# Mutating a minibinder against a Nocardia DUF3806 protein

The target is a DUF3806 domain-containing protein from Nocardia.

Target sequence: MSDDQMGFDIDVEQTAWGKWVDPDRQAAQARKFMDYAGIDRIPSKVWEKDSAEVKRLNRIVEGLFPDIDTAVANLAMTDAFVCFAGECFVEFTGGRWVDAEWADLELSPWNFSPAVACDTFDEDEIVVWQVVKDMIESPARSDYDGMFSHFVRVLREYAEDHAEKRREDSEESDNRDRLKF

Starting minibinder sequence: MRRAIMEHYTLYLRVRRLVRRLERRGAGDAAAFRRAFEDIVDDPDLTAAEFRARLQRLLEAIQRR

In silico complex, binder last:
Amino acid sequence: MSDDQMGFDIDVEQTAWGKWVDPDRQAAQARKFMDYAGIDRIPSKVWEKDSAEVKRLNRIVEGLFPDIDTAVANLAMTDAFVCFAGECFVEFTGGRWVDAEWADLELSPWNFSPAVACDTFDEDEIVVWQVVKDMIESPARSDYDGMFSHFVRVLREYAEDHAEKRREDSEESDNRDRLKF
Amino acid sequence: MRRAIMEHYTLYLRVRRLVRRLERRGAGDAAAFRRAFEDIVDDPDLTAAEFRARLQRLLEAIQRR
Repeated sequence: MSDDQMGFDIDVEQTAWGKWVDPDRQAAQARKFMDYAGIDRIPSKVWEKDSAEVKRLNRIVEGLFPDIDTAVANLAMTDAFVCFAGECFVEFTGGRWVDAEWADLELSPWNFSPAVACDTFDEDEIVVWQVVKDMIESPARSDYDGMFSHFVRVLREYAEDHAEKRREDSEESDNRDRLKF
Repeated sequence: MRRAIMEHYTLYLRVRRLVRRLERRGAGDAAAFRRAFEDIVDDPDLTAAEFRARLQRLLEAIQRR
């Protein structure tokens, strides 16, 4: 009997990752940040560069997360923001949550690597915590234009890649239909 | 090298995506940009500051095309 492979099927829902990524939990955590920040809903399009809303959110995020140590000490709000950020990637890139085990981050606050597997040309897996850390550290850079602005720029680049991929798939399907004749 | 990627994660991702886009579109200089990108990413001797500076220069070169 070669049943050993069957015995390695882990109930993902019972793992720490599975509990963390539960859809109801993700929605609740994203809502927690949005309520704090005065965001009604994730918009249908990525925020406009330099909009009043982005400028407002820069101040909120910069107040919450002045440095990495503060963010780790305020894990309740950091978790909420990570869930909000990842839900933005899901929404704008057609993505889904994964544990990016390849990242193997030494000091992830969660002992797993929350990421979004995006519907992009390269099937990017975006490690959300690393995007957030880089955002928090962005004020030290000479090209700094706001923490939330930094996040939005990253998000927009992947959203545009996704949109381009969808247009190309649609054009290929339309061309194939024309050739049926 | 892995640590440098994580310290400059969004810059790394941005340059990687732009190089891959050049390749996907068949740009004549795509191979040169790919090679430059790999030379940075695979160089074990770069400090984090050198890694960032080289990626930034590569980003600017792609944007000037």

Every structure and effect described here is computed, with no lab measurement behind it.

## Helix 3, helix 1 and the N-terminal loop

Following Arg52Gln, the complex shows about the same predicted binding. Binder Arg52, on helix 3, sits near the like charge of target Arg141, whereas glutamine makes no lasting contact. Any repulsion between the arginines seems to cost little, and the starting design remains the best so far.

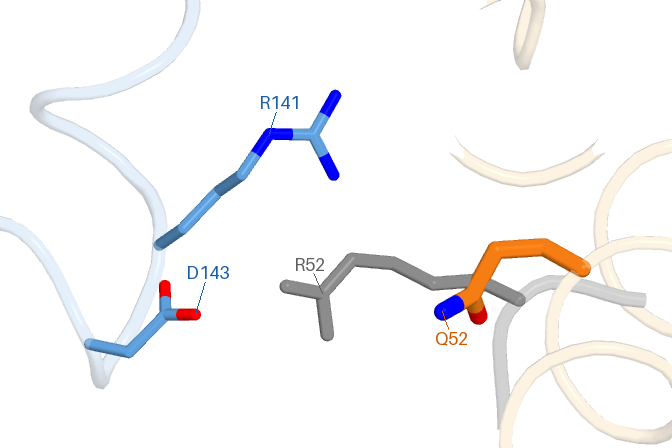
Arg52Gln near target Arg141 and Asp143, with the old side chain in gray, the new one in orange and target residues in blue. The close-ups each come from a single predicted structure, whose polar contacts are dashed; the text goes by what most predictions agree on, which may be fewer bonds.

When Tyr9Trp and Arg14His are applied together, binding should weaken. On binder helix 1, Tyr9 hydrogen-bonds to the backbone of target Val127 and rests against Val127, Gln130 and Val131, while binder Arg14 forms a salt bridge with target Glu157. The variant cannot be placed reliably and is dropped. Either the bulkier tryptophan or the shorter, mostly neutral histidine could be responsible.

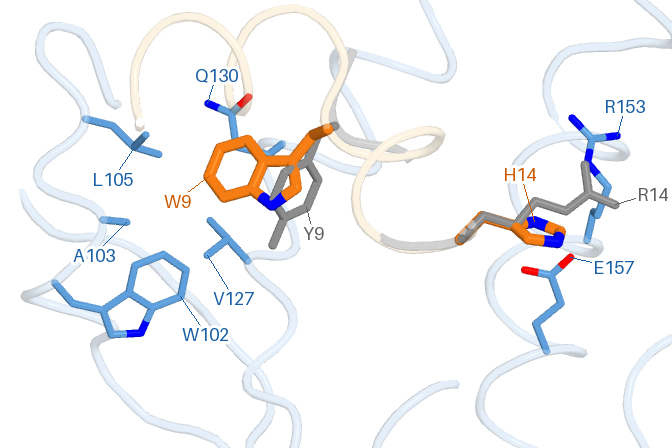
Tyr9Trp and Arg14His laid onto the earlier pose, with target Trp102, Val127, Gln130, Arg153 and Glu157.

Arg2Phe likely leaves complex formation about the same. In the binder's N-terminal loop, Arg2 hydrogen-bonds to the backbone of target Trp102, and phenylalanine lies against that tryptophan instead. A polar contact appears to be traded for a nonpolar one of similar worth, and Arg2 stays.

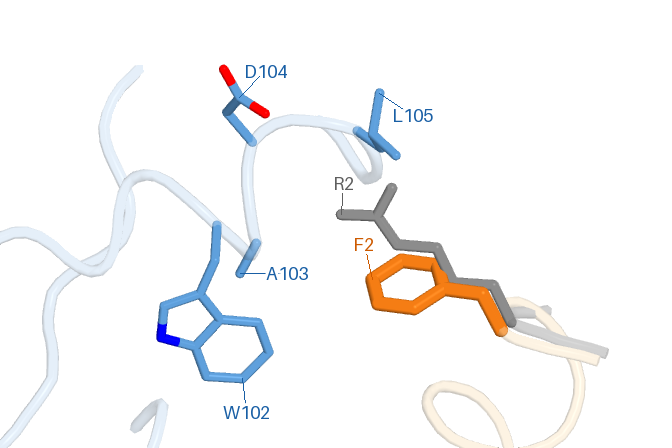
Arg2Phe beside target Trp102, Ala103, Asp104 and Leu105.

The binder with Tyr9Arg is predicted to fall far short of the best design so far. The aromatic ring that lies against target Val127, Gln130 and Val131 gives way to a flexible, charged chain, and no dependable binding arrangement emerges. Arginine probably suits this partly nonpolar patch poorly, and the mutation is not kept.

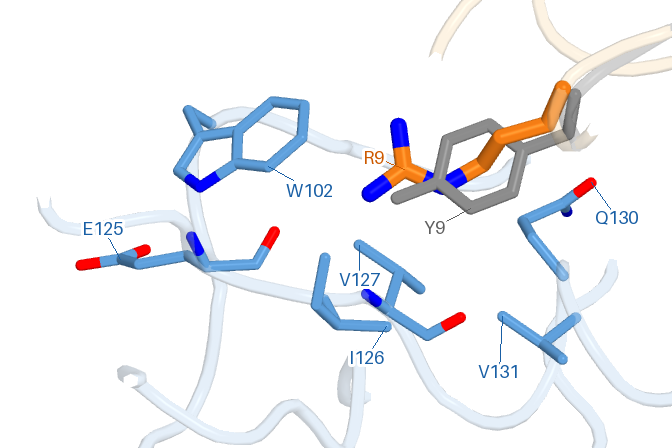
Tyr9Arg laid onto the earlier pose, among target Trp102, Val127, Gln130 and Val131.

## The polar residues along helix 1

Arg14Glu with Arg25Tyr: predicted binding deteriorates versus the best design so far. Binder Arg14 and Arg25 form salt bridges with target Glu157 and Glu164, respectively. Glutamate would put an acid opposite an acid, and tyrosine offers no charge to pair. The variant's placement is uncertain, however, and neither mutation can be blamed alone. Both are discarded.

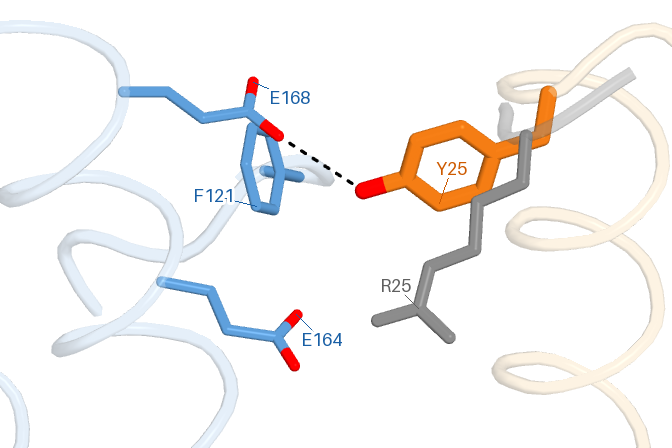
Arg25Tyr near target Phe121, Glu164 and Glu168.

Following His8Glu, the modelled complex shows essentially unchanged binding. Binder His8 only grazes target Asp134 and Arg141, while glutamate forms a salt bridge with Arg141. The new pair brings no clear benefit, perhaps because water competes well for charges at the rim of an interface. The mutation is not carried forward.

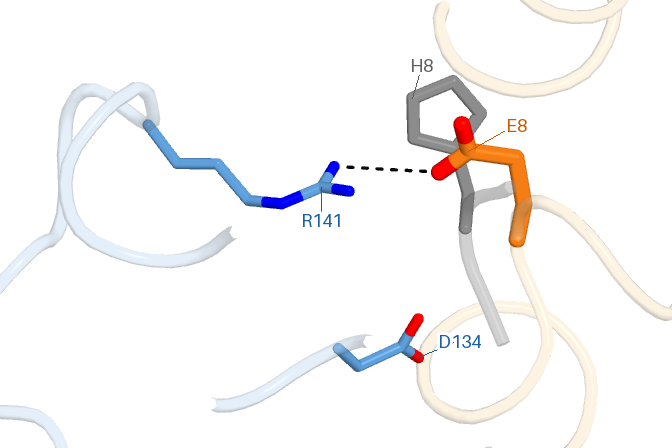
His8Glu beside target Asp134 and Arg141.

When Thr10Lys and Arg24Phe are applied, the hold on the target should weaken greatly. Binder Thr10 hydrogen-bonds to target Asp134 and nestles against His150 and Val154. Binder Arg24 lies along target Phe121 and pairs with Asp161. The variant has no trustworthy pose and is dropped. Lysine may be too long for the threonine's site, and phenylalanine cannot form a salt bridge, but their effects are not separated.

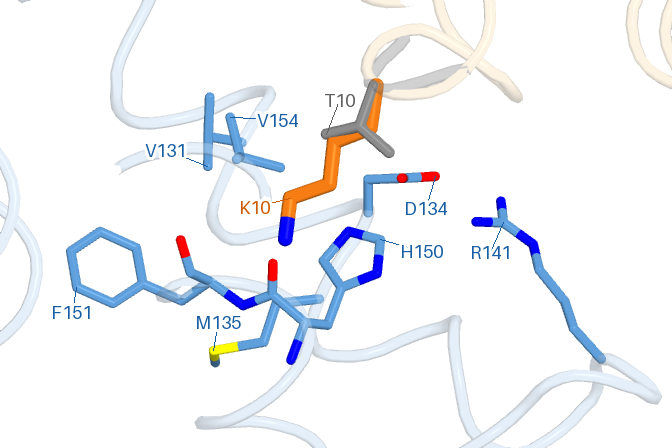
Thr10Lys laid onto the earlier pose, among target Val131, Asp134, His150 and Val154.

Arg24Lys likely disfavors complex formation. Lysine keeps the positive charge, yet the binder no longer settles into a reliable position. Arginine's longer reach and flat guanidinium group may be what let it lie against target Phe121 while pairing with Asp161. Charge alone appears insufficient, so the starting design still stands.

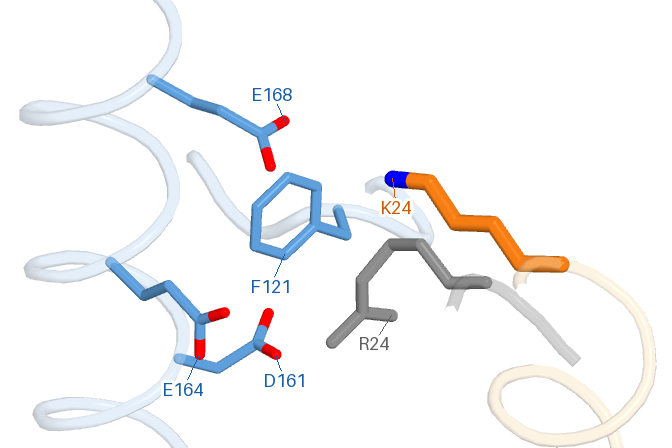
Arg24Lys near target Phe121, Asp161, Glu164 and Glu168.

## Helix 1 opposite target Asp104 and Tyr158

The binder with Met6Arg and Gln63Glu is predicted to outbind the best design so far. Binder Met6 leans on target Gln130. Arginine preserves that contact and also reaches target Asp104 to form a salt bridge. Binder position 63, on helix 3, has no stable target contact before or after. The new charge pair is the more plausible explanation, although neither mutation is tested alone. Both are carried forward.

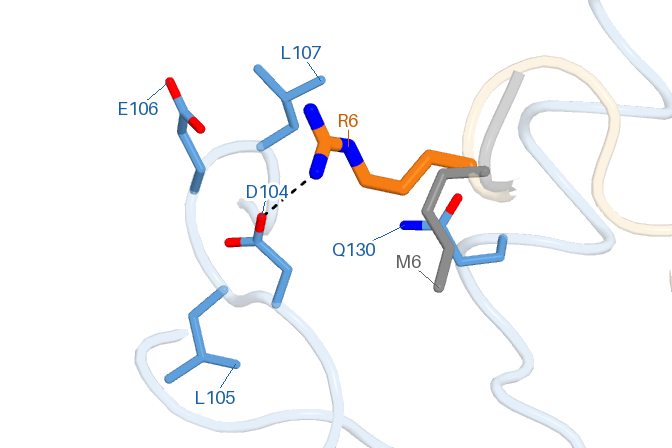
Met6Arg with target Asp104, Leu105, Glu106, Leu107 and Gln130.

Arg17Leu: predicted binding improves over the best design so far. Binder Arg17 lies against target Glu157 and Tyr158 and forms a salt bridge with Glu157. Leucine gives up the bridge but still touches both residues and adds target Asp161. Nearby, binder Leu13 gains contact with target Ile126 and Tyr158, including a backbone hydrogen bond with the latter. A compact nonpolar side chain may let the helix seat more closely, even among acids. Leu17 is kept.

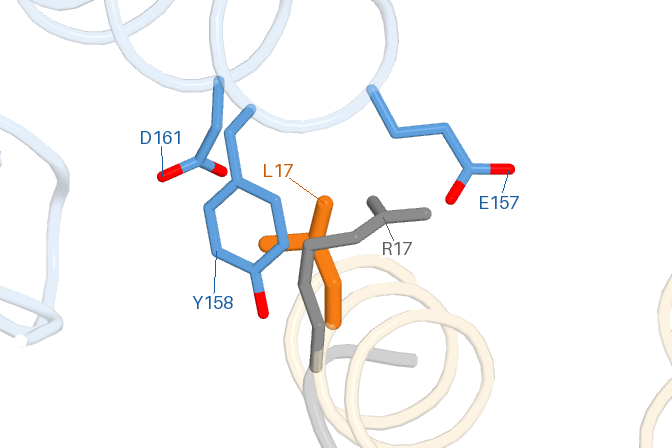
Arg17Leu against target Glu157, Tyr158 and Asp161.

## The patch around target Val127 and Val131

Following Tyr9Phe, the complex shows severely impaired predicted binding. Without the hydroxyl, binder residue 9 cannot hydrogen-bond to the backbone of target Val127, and its ring moves to target Trp102 as the pose shifts. Binder Arg6 loses target Gln130, and binder Thr10 loses its contact with target Val131 and its hydrogen bond to Asp134. New contacts from binder Arg16, Leu18 and Gln56 to target Asp122, Glu157 and Arg141, respectively, do not compensate. The hydroxyl seems to help position the helix in this design, so Tyr9 stays.

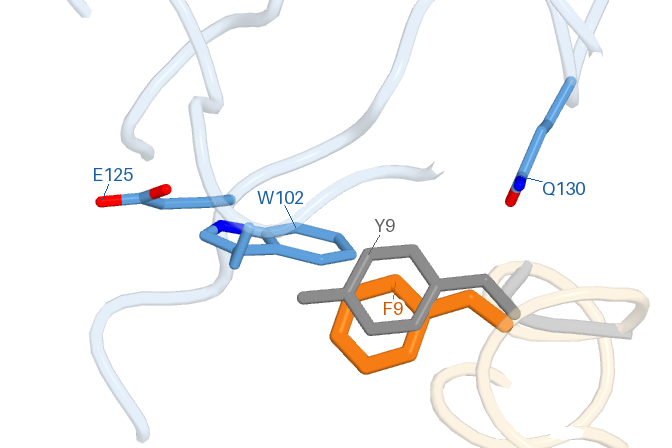
Tyr9Phe with the old binder laid onto the new pose, beside target Trp102, Glu125 and Gln130.

When His8Asn and Thr10Val are applied, binding should strengthen. Binder Asn8, like the histidine, only brushes target Asp134 and Arg141. Valine has nearly the shape of threonine and keeps its contacts with target Val131, Asp134, His150 and Val154, though without the hydrogen bonds to Asp134 and His150. Binder Leu13 gains target Val154, while binder Arg6 loses its salt bridge to target Asp104. A site lined partly by valines may prefer a methyl to a hydroxyl, but Asn8 could also contribute. Both mutations are carried forward.

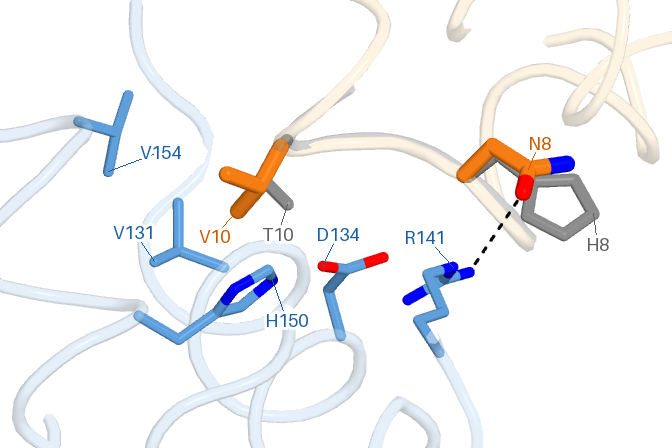
Thr10Val and His8Asn with target Val131, Asp134, Arg141, His150 and Val154.

## The acidic surfaces around target Asp161 and Asp124

Arg21Met likely favors complex formation. Binder Arg21, on helix 1, only skims target Glu157, Glu160, Asp161 and Glu164, whereas methionine settles against Glu160 and Asp161. The pose shifts as well: binder Tyr9, Val10 and Leu13 gain contact with target Trp102, Gln130 and Asp124, respectively. Binder Arg6 leaves target Gln130, and Tyr9 loses its hydrogen bond to target Val127. Close packing may be worth more than a loosely held charge, though the gain could also come from the wider rearrangement. This variant becomes the best design so far.

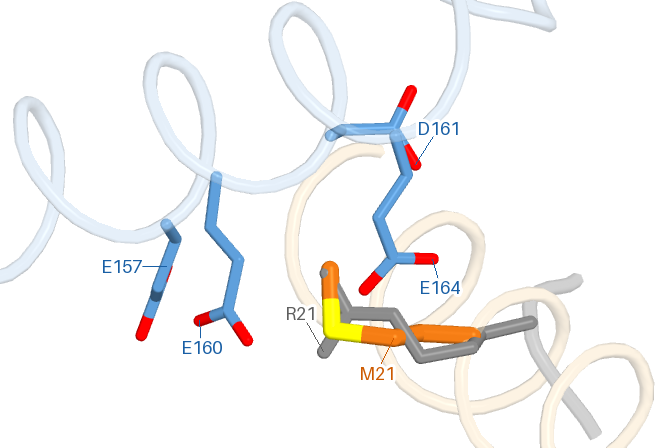
Arg21Met facing target Glu157, Glu160, Asp161 and Glu164.

The binder with Leu13Gln and Gln56Leu is expected to underperform the best design so far. On helix 1, Gln13 keeps leucine's contact with target Asp124 and adds hydrogen bonds to target Tyr158 and the backbone of Glu125. On helix 3, Leu56 just reaches target Arg141, where glutamine has no persistent contact. Binder Arg14 and Arg20 gain target Tyr158 and Phe121, respectively, and binder Arg24 switches its salt bridge from target Asp161 to Glu168. These contacts do not readily explain the decline, although burying a polar amide may cost more than its bonds return. Neither mutation is kept.

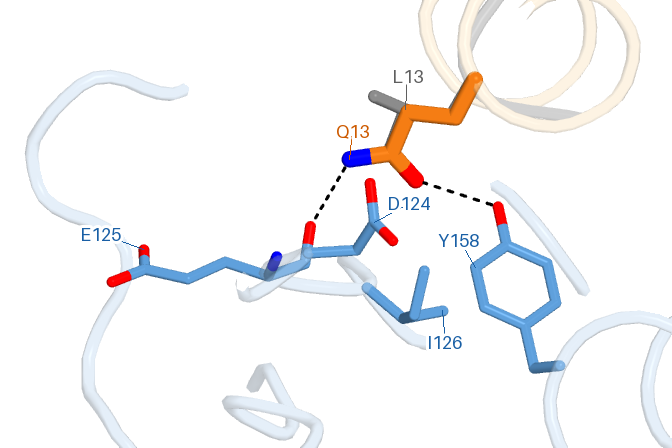
Leu13Gln among target Asp124, Glu125, Ile126 and Tyr158.

Leu17Tyr with Arg20Trp: predicted binding deteriorates sharply versus the best design so far. Binder Leu17 fits against target Glu157, Tyr158 and Asp161, and binder Arg20, a helical turn away, forms a salt bridge with target Asp122. The variant finds no convincing placement and is dropped. Crowding by the large rings, loss of the charge pair, or both could be the cause.

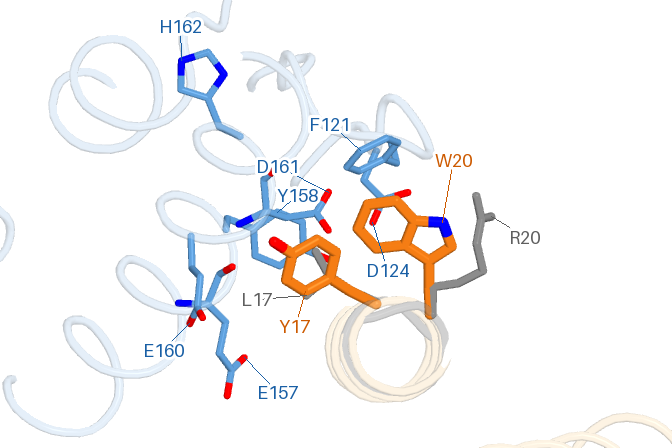
Leu17Tyr and Arg20Trp laid onto the earlier pose, with target Phe121, Asp124, Glu157, Tyr158 and Asp161.

## The whole interface

The best design overall carries Met6Arg, His8Asn, Thr10Val, Arg17Leu, Arg21Met and Gln63Glu. It is predicted to bind far better than the starting design, with a confidently modelled interface.

Final sequence: MRRAIRENYVLYLRVRLLVRMLERRGAGDAAAFRRAFEDIVDDPDLTAAEFRARLQRLLEAIERR

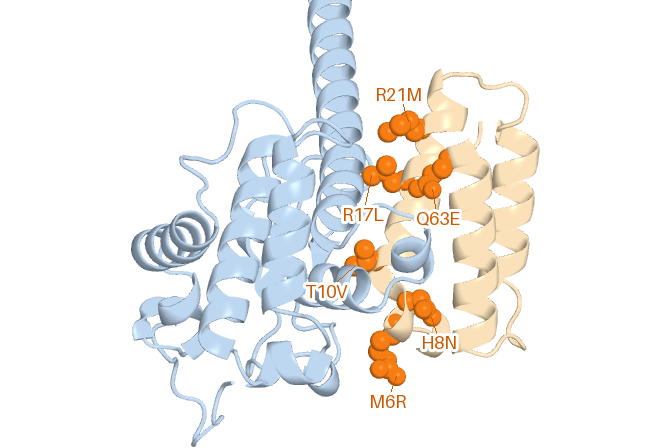
The final complex, with the target in pale blue, the binder in pale orange and side chains that differ from the start as orange spheres.

The predictions favor an interface carried by binder helix 1, with nonpolar side chains along its contact face. Val10 meets target Gln130 and Val131, Leu13 meets target Asp124, Leu17 meets target Glu157, Tyr158 and Asp161, and Met21 meets target Glu160 and Asp161. Binder position 9 favors tyrosine over every replacement tried, even though it ends up against target Trp102 without its original hydrogen bond.

Around this face, the predictions favor arginines that reach specific target acids: Arg6 to Asp104, Arg14 to Glu157, Arg16 to Asp122 and Asp124, Arg20 to Asp122, Arg24 to Asp161 and Glu164, and Arg25 to Glu160 and Glu164. Of these, only Arg24 is tested alone. An acidic surface does not call for positive charge everywhere, as binder positions 17 and 21 show, and the single mutations at positions 2, 8 and 52 make little difference.

The predictions argue most directly against replacing binder Tyr9 with arginine or phenylalanine, or Arg24 with lysine. Less certainly, because the mutations come in pairs, they disfavor lysine at position 10, glutamine at 13, large aromatics at 17 and 20, and removing the arginines at 14 and 25.